Questions on a nanobody against an HPt domain: which swaps help?

The target is an HPt domain-containing protein from Bdellovibrio; such domains typically pass phosphate groups along bacterial signalling chains. The sequence used here, which may be one domain of the protein, is: MSGMTVPLDAKQKYLSRRLAELAKIQEMAHAPDWEFVIKVGHQIKGNAKTFEFPSLSHLGARLEEAGNVKDPHLLKDVCDELQANLESLNQNLTSSV

The binder is a nanobody, a single antibody domain that usually grips its target with three loops, CDR1 to CDR3. The starting design is: QVQLQESGGGLVQAGGSLRLSCAASGQTFGILAMGWFRQAPGKEREFVALITWVGDVTYYADSVQGRFTISRDNAETTVYLQMNSLKPEDTAVYYCAAFQDDEDDPDGVTIYWGQGTQVTVSS

Residues are numbered sequentially along each chain shown. The structures and rankings below are all computed by a prediction model, and no experiment has checked them.

In the modelled complex, the starting nanobody sits on the target's helices and on the loop at its N-terminus. CDR2 lies over the helices: the binder's Leu50, Thr52 and Tyr59 pack on the target's Phe51, Val54 reaches His42, Gln43 and Gly46, and Val57 rests on Arg17. In CDR3, Asp101 forms a salt bridge with the target's Lys49, while Phe99 packs on Val6 and Thr50. Framework residues Phe37, Phe47 and Trp113 cover the target's Pro7, Ala10 and Met4. The starting design is the first running best.

Take Asp101Tyr first. Asp101, in CDR3, holds the salt bridge with the target's Lys49. What happens when an aromatic ring replaces the acid?

Result: The variant ranks lower in predicted affinity, so the running best stays. The model finds no reliable placement for Tyr101. A likely reason is charge: tyrosine has no negative group to pair with the lysine.

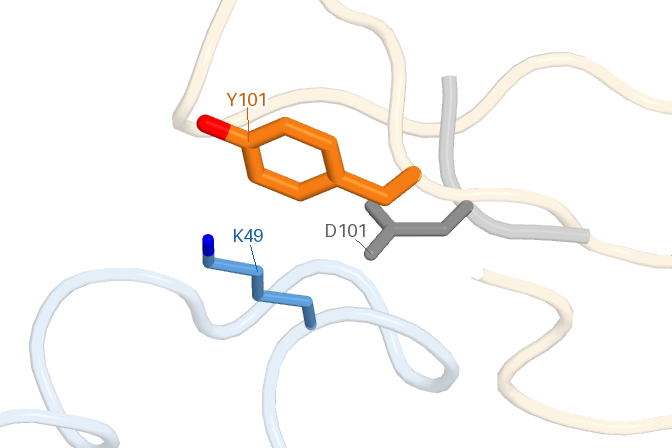
Asp101Tyr, with the old side chain in gray, the new one in orange and the target's Lys49 in blue. Here and below, any dashes link polar atoms that lie close in one sampled model; the text goes by what most predictions agree on, which may be fewer bonds.

Next, Ile111Trp. Ile111, late in CDR3, only grazes the target's Met4 and Thr5. Does a much larger side chain here pay off?

Result: Predicted affinity is about level, and the swap is not kept. Trp111 does pack on Met4, Thr5 and Val6, and Ala33 gains a contact with Thr50, but Phe99 lets go of Val6. The added contact may be partly offset by that loss.

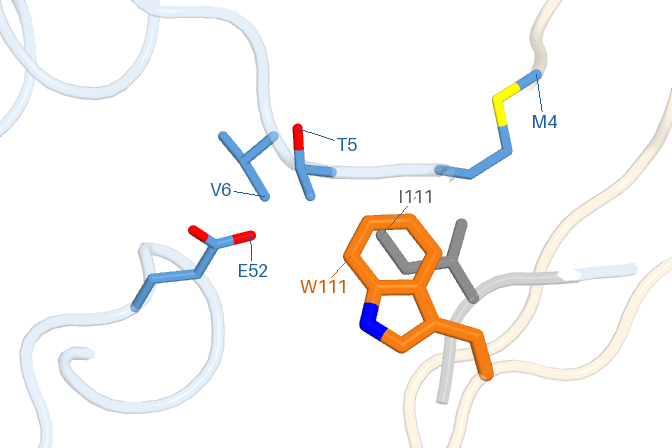
Ile111Trp near the target's Met4, Thr5, Val6 and Glu52.

Now Gly55Asp, in CDR2. Gly55 has no side chain and makes only slight contact with the target's Gln43. What could an acid do at this spot?

Result: Predicted affinity rises, and the variant becomes the running best. Asp55 forms salt bridges with the target's Arg17 and Arg18, hydrogen-bonds to Asn47 and packs on Gln43. Opposite charges probably account for much of the gain, even though Asp62 gives up its salt bridge with Lys13 and now lies near Asp9, a like charge.

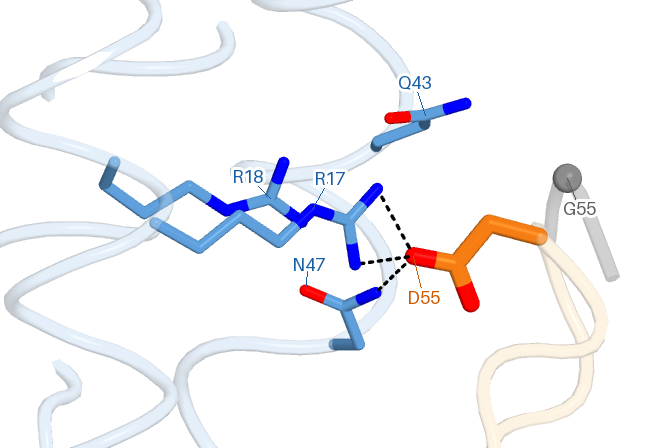
Gly55Asp beside the target's Arg17, Arg18, Gln43 and Asn47.

Consider Tyr59Leu. In the running best, Tyr59 of CDR2 packs on the target's Ala10, Lys13 and Phe51. Can a smaller, purely greasy side chain stand in for the ring?

Result: The variant ranks lower by prediction, and Tyr59 stays. Leu59 has no dependable modelled position, so its contacts cannot be read. The loss of the broad aromatic surface is a plausible cause.

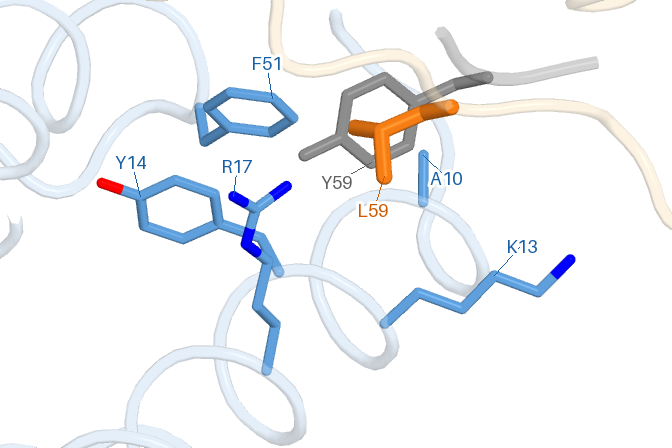
Tyr59Leu among the target's Ala10, Lys13, Tyr14, Arg17 and Phe51.

Then comes Leu32Lys, in CDR1. Leu32 packs on the target's Lys49. Does a positive charge belong so close to another lysine?

Result: The variant ranks higher in predicted affinity and becomes the running best. Yet Lys32 makes only light contact with the target's Gly46 and Thr50, less than leucine had with Lys49. The contacts do not explain the gain.

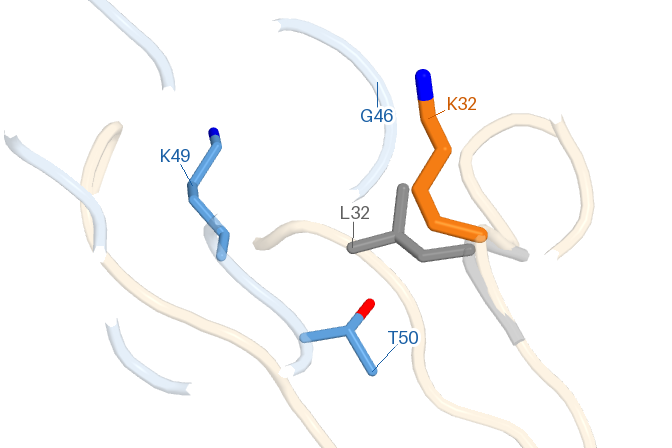
Leu32Lys near the target's Gly46, Lys49 and Thr50.

Position 111 returns with Ile111Ala. The isoleucine lightly touches the target's Met4. Is its bulk needed?

Result: Predicted affinity falls, and Ile111 stays. Ala111 has slight contact with Met1 and Met4. Elsewhere, Val57 gains Arg17, and Tyr59 trades Ala10 for Tyr14. These shifts are mixed and do not clearly account for the drop.

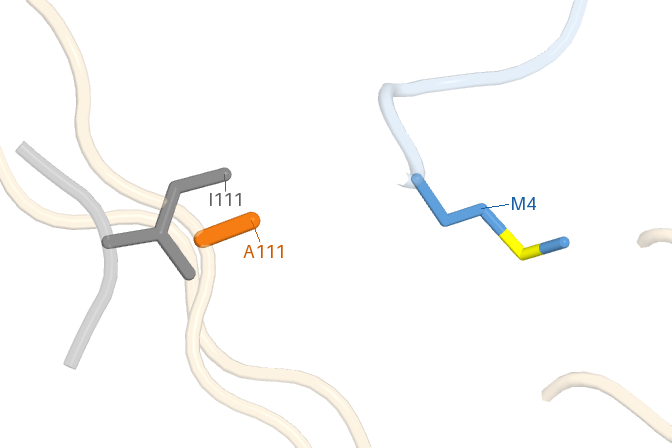
Ile111Ala near the target's Met4.

What of Asp55Leu? Asp55 now pairs with the target's Arg17 and Arg18, hydrogen-bonds to Asn47 and packs on Gln43. Leucine is larger but uncharged.

Result: The variant ranks far lower by prediction, and the running best is unchanged. Leu55 packs on His42 and Gln43, but the salt bridges and hydrogen bond are gone and the whole pose shifts. Hydrophobic packing probably cannot replace a charge facing two arginines.

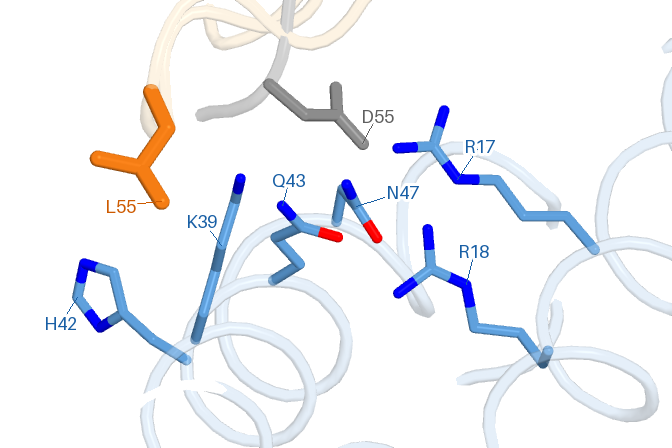
Asp55Leu near the target's Arg17, Arg18, Lys39, His42, Gln43 and Asn47.

The next variant makes four swaps at once: Lys32Leu, Asp55Gly, Phe99Tyr and Asp107Asn. Lys32 touches the target only lightly, Asp55 has its polar network, Phe99 packs on Val6 and Thr50, and Asp107 packs on Pro54 and hydrogen-bonds to His58. How does the set fare?

Result: It ranks lower in predicted affinity and is dropped. Leu32 packs on Lys49 again, Gly55 barely reaches Gln43, Tyr99 keeps only Thr50, and Asn107 keeps Pro54 but not His58. Losing the charge at 55 fits the fall, but the shares of the four swaps cannot be separated.

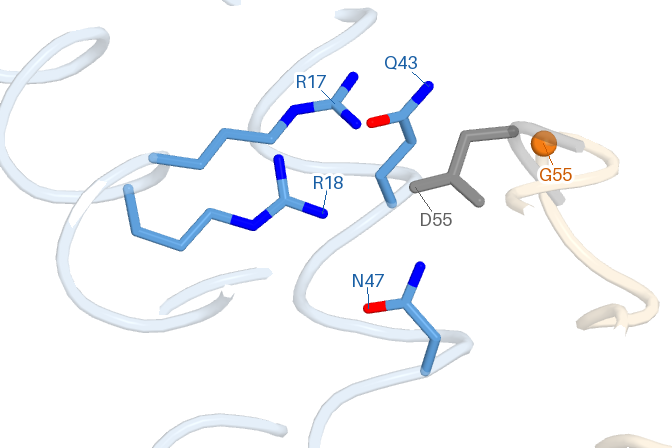
Asp55Gly, one of the four swaps, near the target's Arg17, Arg18, Gln43 and Asn47.

Another set of four follows: Phe29Ser, Thr52Asp, Phe99Arg and Ile111Ala. Phe29 has no steady contact with the target, Thr52 packs on Asn47 and Phe51, Phe99 on Val6 and Thr50, and Ile111 grazes Met4. Does the set help or hurt?

Result: Predicted affinity rises, and all four swaps are carried forward. Asp52 hydrogen-bonds to the target's Asn47, Arg99 packs on Met4 and Thr50 and hydrogen-bonds to Thr50, and Ala111 packs on Gly3. Ser29 still touches nothing steadily. The new polar contacts may help, but no single swap can claim the gain.

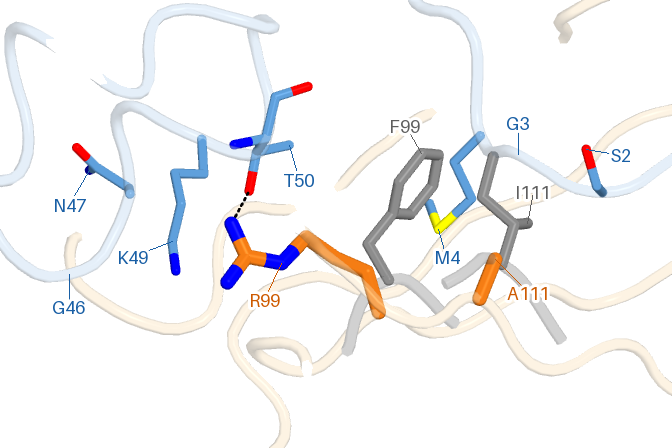
Phe99Arg and Ile111Ala, two of the four swaps, near the target's Ser2, Gly3, Met4, Gly46, Asn47, Lys49 and Thr50.

Can the new running best take Ala33Val, Gly35Ser, Thr58Ser and Arg99Lys together? Ala33 and Gly35 barely meet the target's Thr50 and Met4, Thr58 hydrogen-bonds to Lys13 through its own backbone, and Arg99 holds Met4 and Thr50.

Result: The variant ranks far lower by prediction and is not kept. Val33 and Ser35 gain packing, and Lys99 even forms a salt bridge with the target's Glu52. But the Thr58 backbone bond, the Asp101 salt bridge with Lys49 and Asp107's contacts all vanish. Those losses fit the drop, though the swap responsible is unknown.

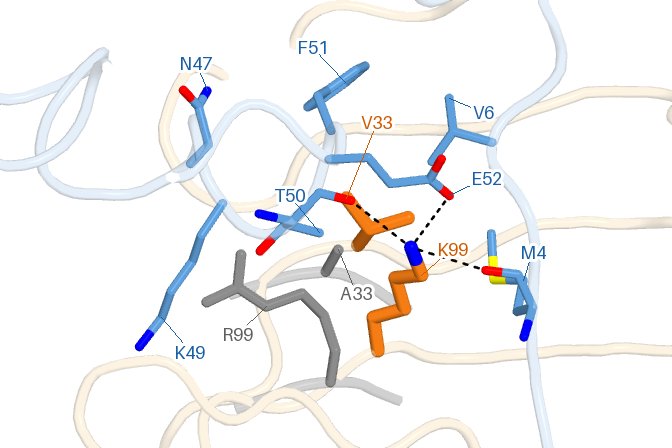
Arg99Lys and Ala33Val, two of the four swaps, near target residues including Met4, Asn47, Lys49, Thr50 and Glu52.

Does Trp53Phe matter? Trp53 is in CDR2 but has no steady contact with the target.

Result: Predicted affinity is essentially unchanged, and Trp53 stays. Phe53 has no steady contact either, which fits the flat outcome; the only change is that Asp101 no longer packs on Lys49.

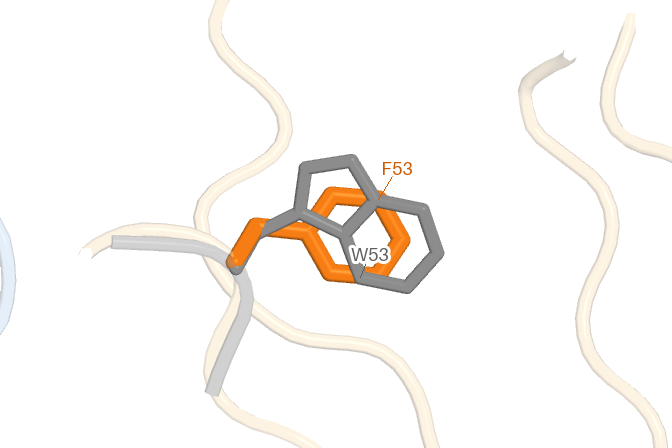
Trp53Phe, with no target residue close enough to be drawn.

Arg99Phe puts phenylalanine back at 99, now with the other swaps in place. Arg99 packs on the target's Met4 and Thr50 and hydrogen-bonds to Thr50. Is the arginine needed?

Result: The variant ranks far lower in predicted affinity, and Arg99 stays. Phe99 packs only on Thr5, and the contacts of Thr58 with Lys13 and Asp107 with His58 disappear too. Phenylalanine's side chain cannot hydrogen-bond to Thr50, which probably contributes.

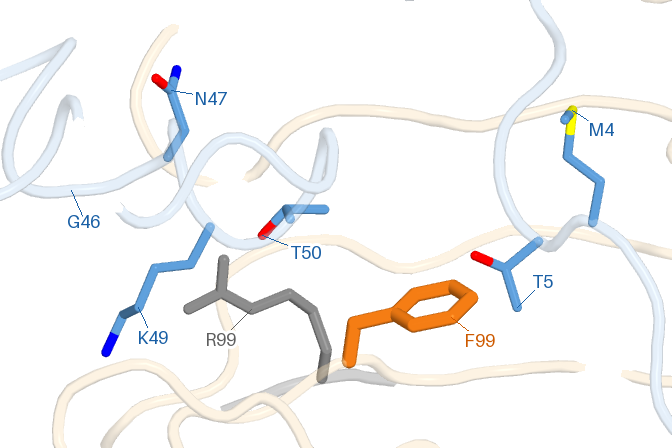
Arg99Phe near the target's Met4, Thr5, Gly46, Asn47, Lys49 and Thr50.

Asp52Thr likewise restores an earlier residue. Asp52 hydrogen-bonds to the target's Asn47 and packs on it. What does threonine do in this new setting?

Result: Predicted affinity falls by a large margin, and Asp52 stays. Thr52 packs on Phe51 but loses Asn47, while Arg99 turns from Thr50 to the backbone of Met4. The lost polar contact with Asn47 is a likely part of the cause.

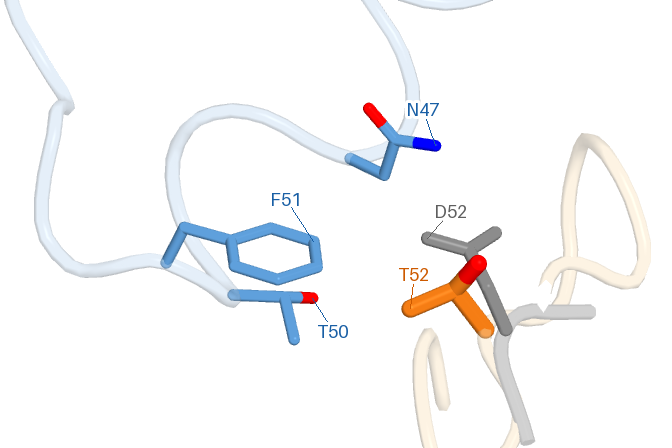
Asp52Thr near the target's Asn47, Thr50 and Phe51.

What if position 99 is small and polar, as in Arg99Ser? The arginine still holds Met4 and Thr50.

Result: The variant ranks lower by prediction, and the running best holds. Ser99 packs on Met4 but misses Thr50, and Gly108 loses its backbone hydrogen bond to Lys49. Serine is probably too short to replace arginine's reach.

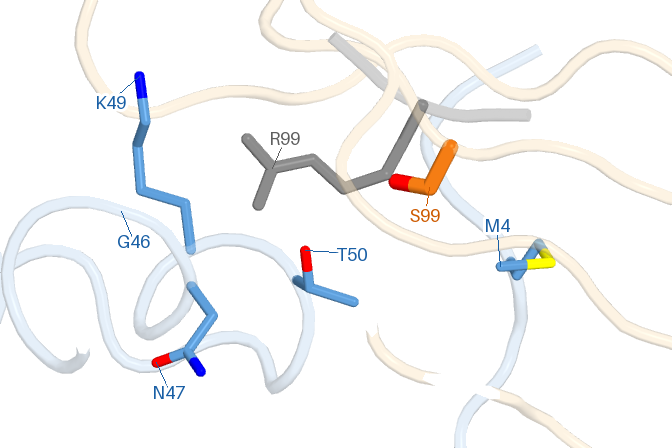
Arg99Ser near the target's Met4, Gly46, Asn47, Lys49 and Thr50.

One more set combines Asp52Glu, Asp55Ser, Tyr59Val and Asp107Val. Asp52 holds Asn47, Asp55 pairs with Arg17 and Arg18, Tyr59 packs on Ala10, Lys13 and Phe51, and Asp107 meets Pro54 and His58. Can the site absorb all four?

Result: It ranks far lower in predicted affinity and is dropped. Glu52 packs on Asn47 and Phe51 without the hydrogen bond, Ser55 keeps only Gln43, Val59 moves to Pro7 and Ala10, and Val107 keeps only Pro54. Asp101's salt bridge goes as well. Lost charge pairing fits the fall, but the blame cannot be divided.

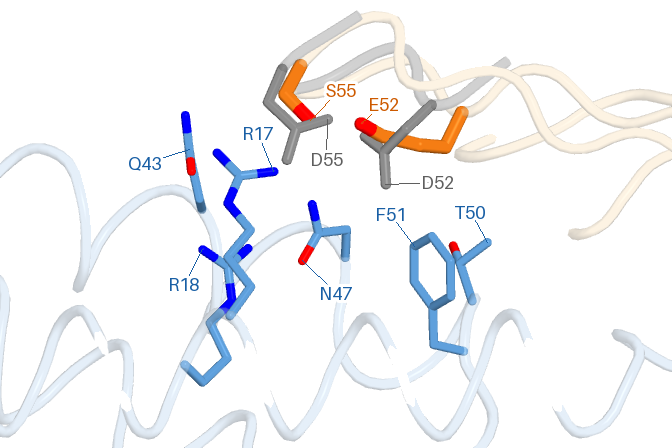
Asp55Ser and Asp52Glu, two of the four swaps, near the target's Arg17, Arg18, Gln43, Asn47, Thr50 and Phe51.

Finally, Lys32His. Lys32 barely brushes the target's Gly46. Would a ring that can also hydrogen-bond do better?

Result: The variant ranks far lower by prediction, and Lys32 stays. His32 does pack on and hydrogen-bond to Thr50, but Arg99 loses its own hydrogen bond there, Tyr59 leaves Lys13, and Thr58's backbone bond goes. The local gain may come at the neighbours' expense.

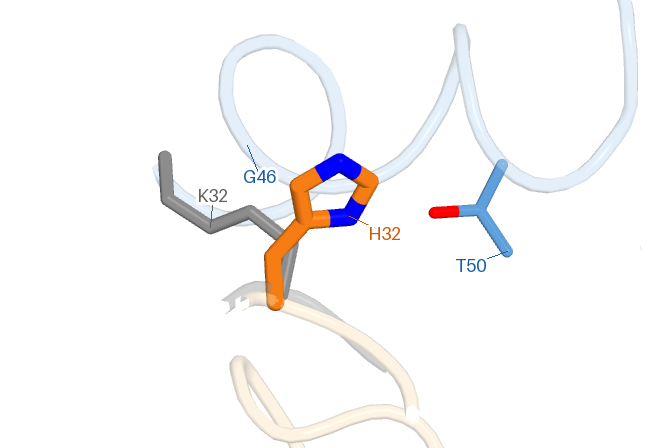
Lys32His near the target's Gly46 and Thr50.

The overall best is therefore the design carrying Phe29Ser, Leu32Lys, Thr52Asp, Gly55Asp, Phe99Arg and Ile111Ala, which ranks far higher than the start in predicted affinity: QVQLQESGGGLVQAGGSLRLSCAASGQTSGIKAMGWFRQAPGKEREFVALIDWVDDVTYYADSVQGRFTISRDNAETTVYLQMNSLKPEDTAVYYCAARQDDEDDPDGVTAYWGQGTQVTVSS

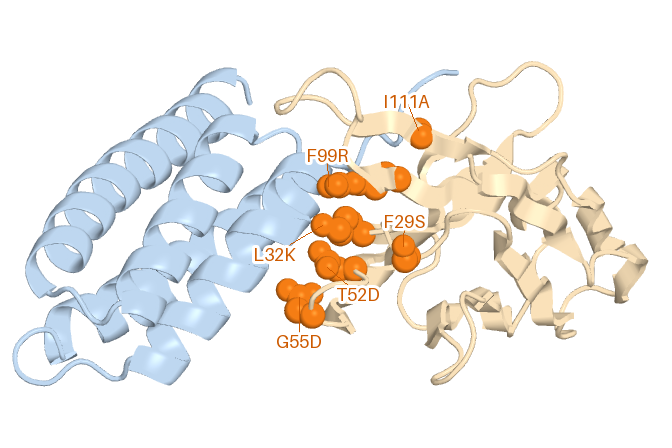
The whole final complex, with the target in pale blue, the binder in pale orange and the side chains that differ from the start as orange spheres.

What does this target want from a binder? The predictions favor acids facing its basic patches. At 55, aspartate meets Arg17 and Arg18; it helps when added alone, and leucine in its place costs a great deal. At 101, aspartate pairs with Lys49, and tyrosine does worse. At 52, in the final setting, aspartate beside Asn47 is strongly favored over threonine; glutamate appears only within a losing set.

At 99, the final setting favors arginine, long and polar, reaching Met4 and Thr50. Phenylalanine and serine both rank lower, and lysine is untested on its own. At 59, the predictions favor tyrosine's broad ring over leucine.

Other positions call for caution. Lysine at 32 outranks both leucine and histidine, for reasons the contacts leave unclear. Alanine at 111 ranks lower alone yet belongs to a winning set, so its value may depend on its neighbours. Position 53 tolerates tryptophan or phenylalanine. Asp107 changes only within losing sets, so its own worth is unresolved, and the binder's Asp62 still lies near the target's Asp9, an untested weak point.

What to avoid, then, is trading a paired charge for grease, or counting new contacts without checking which old ones they displace.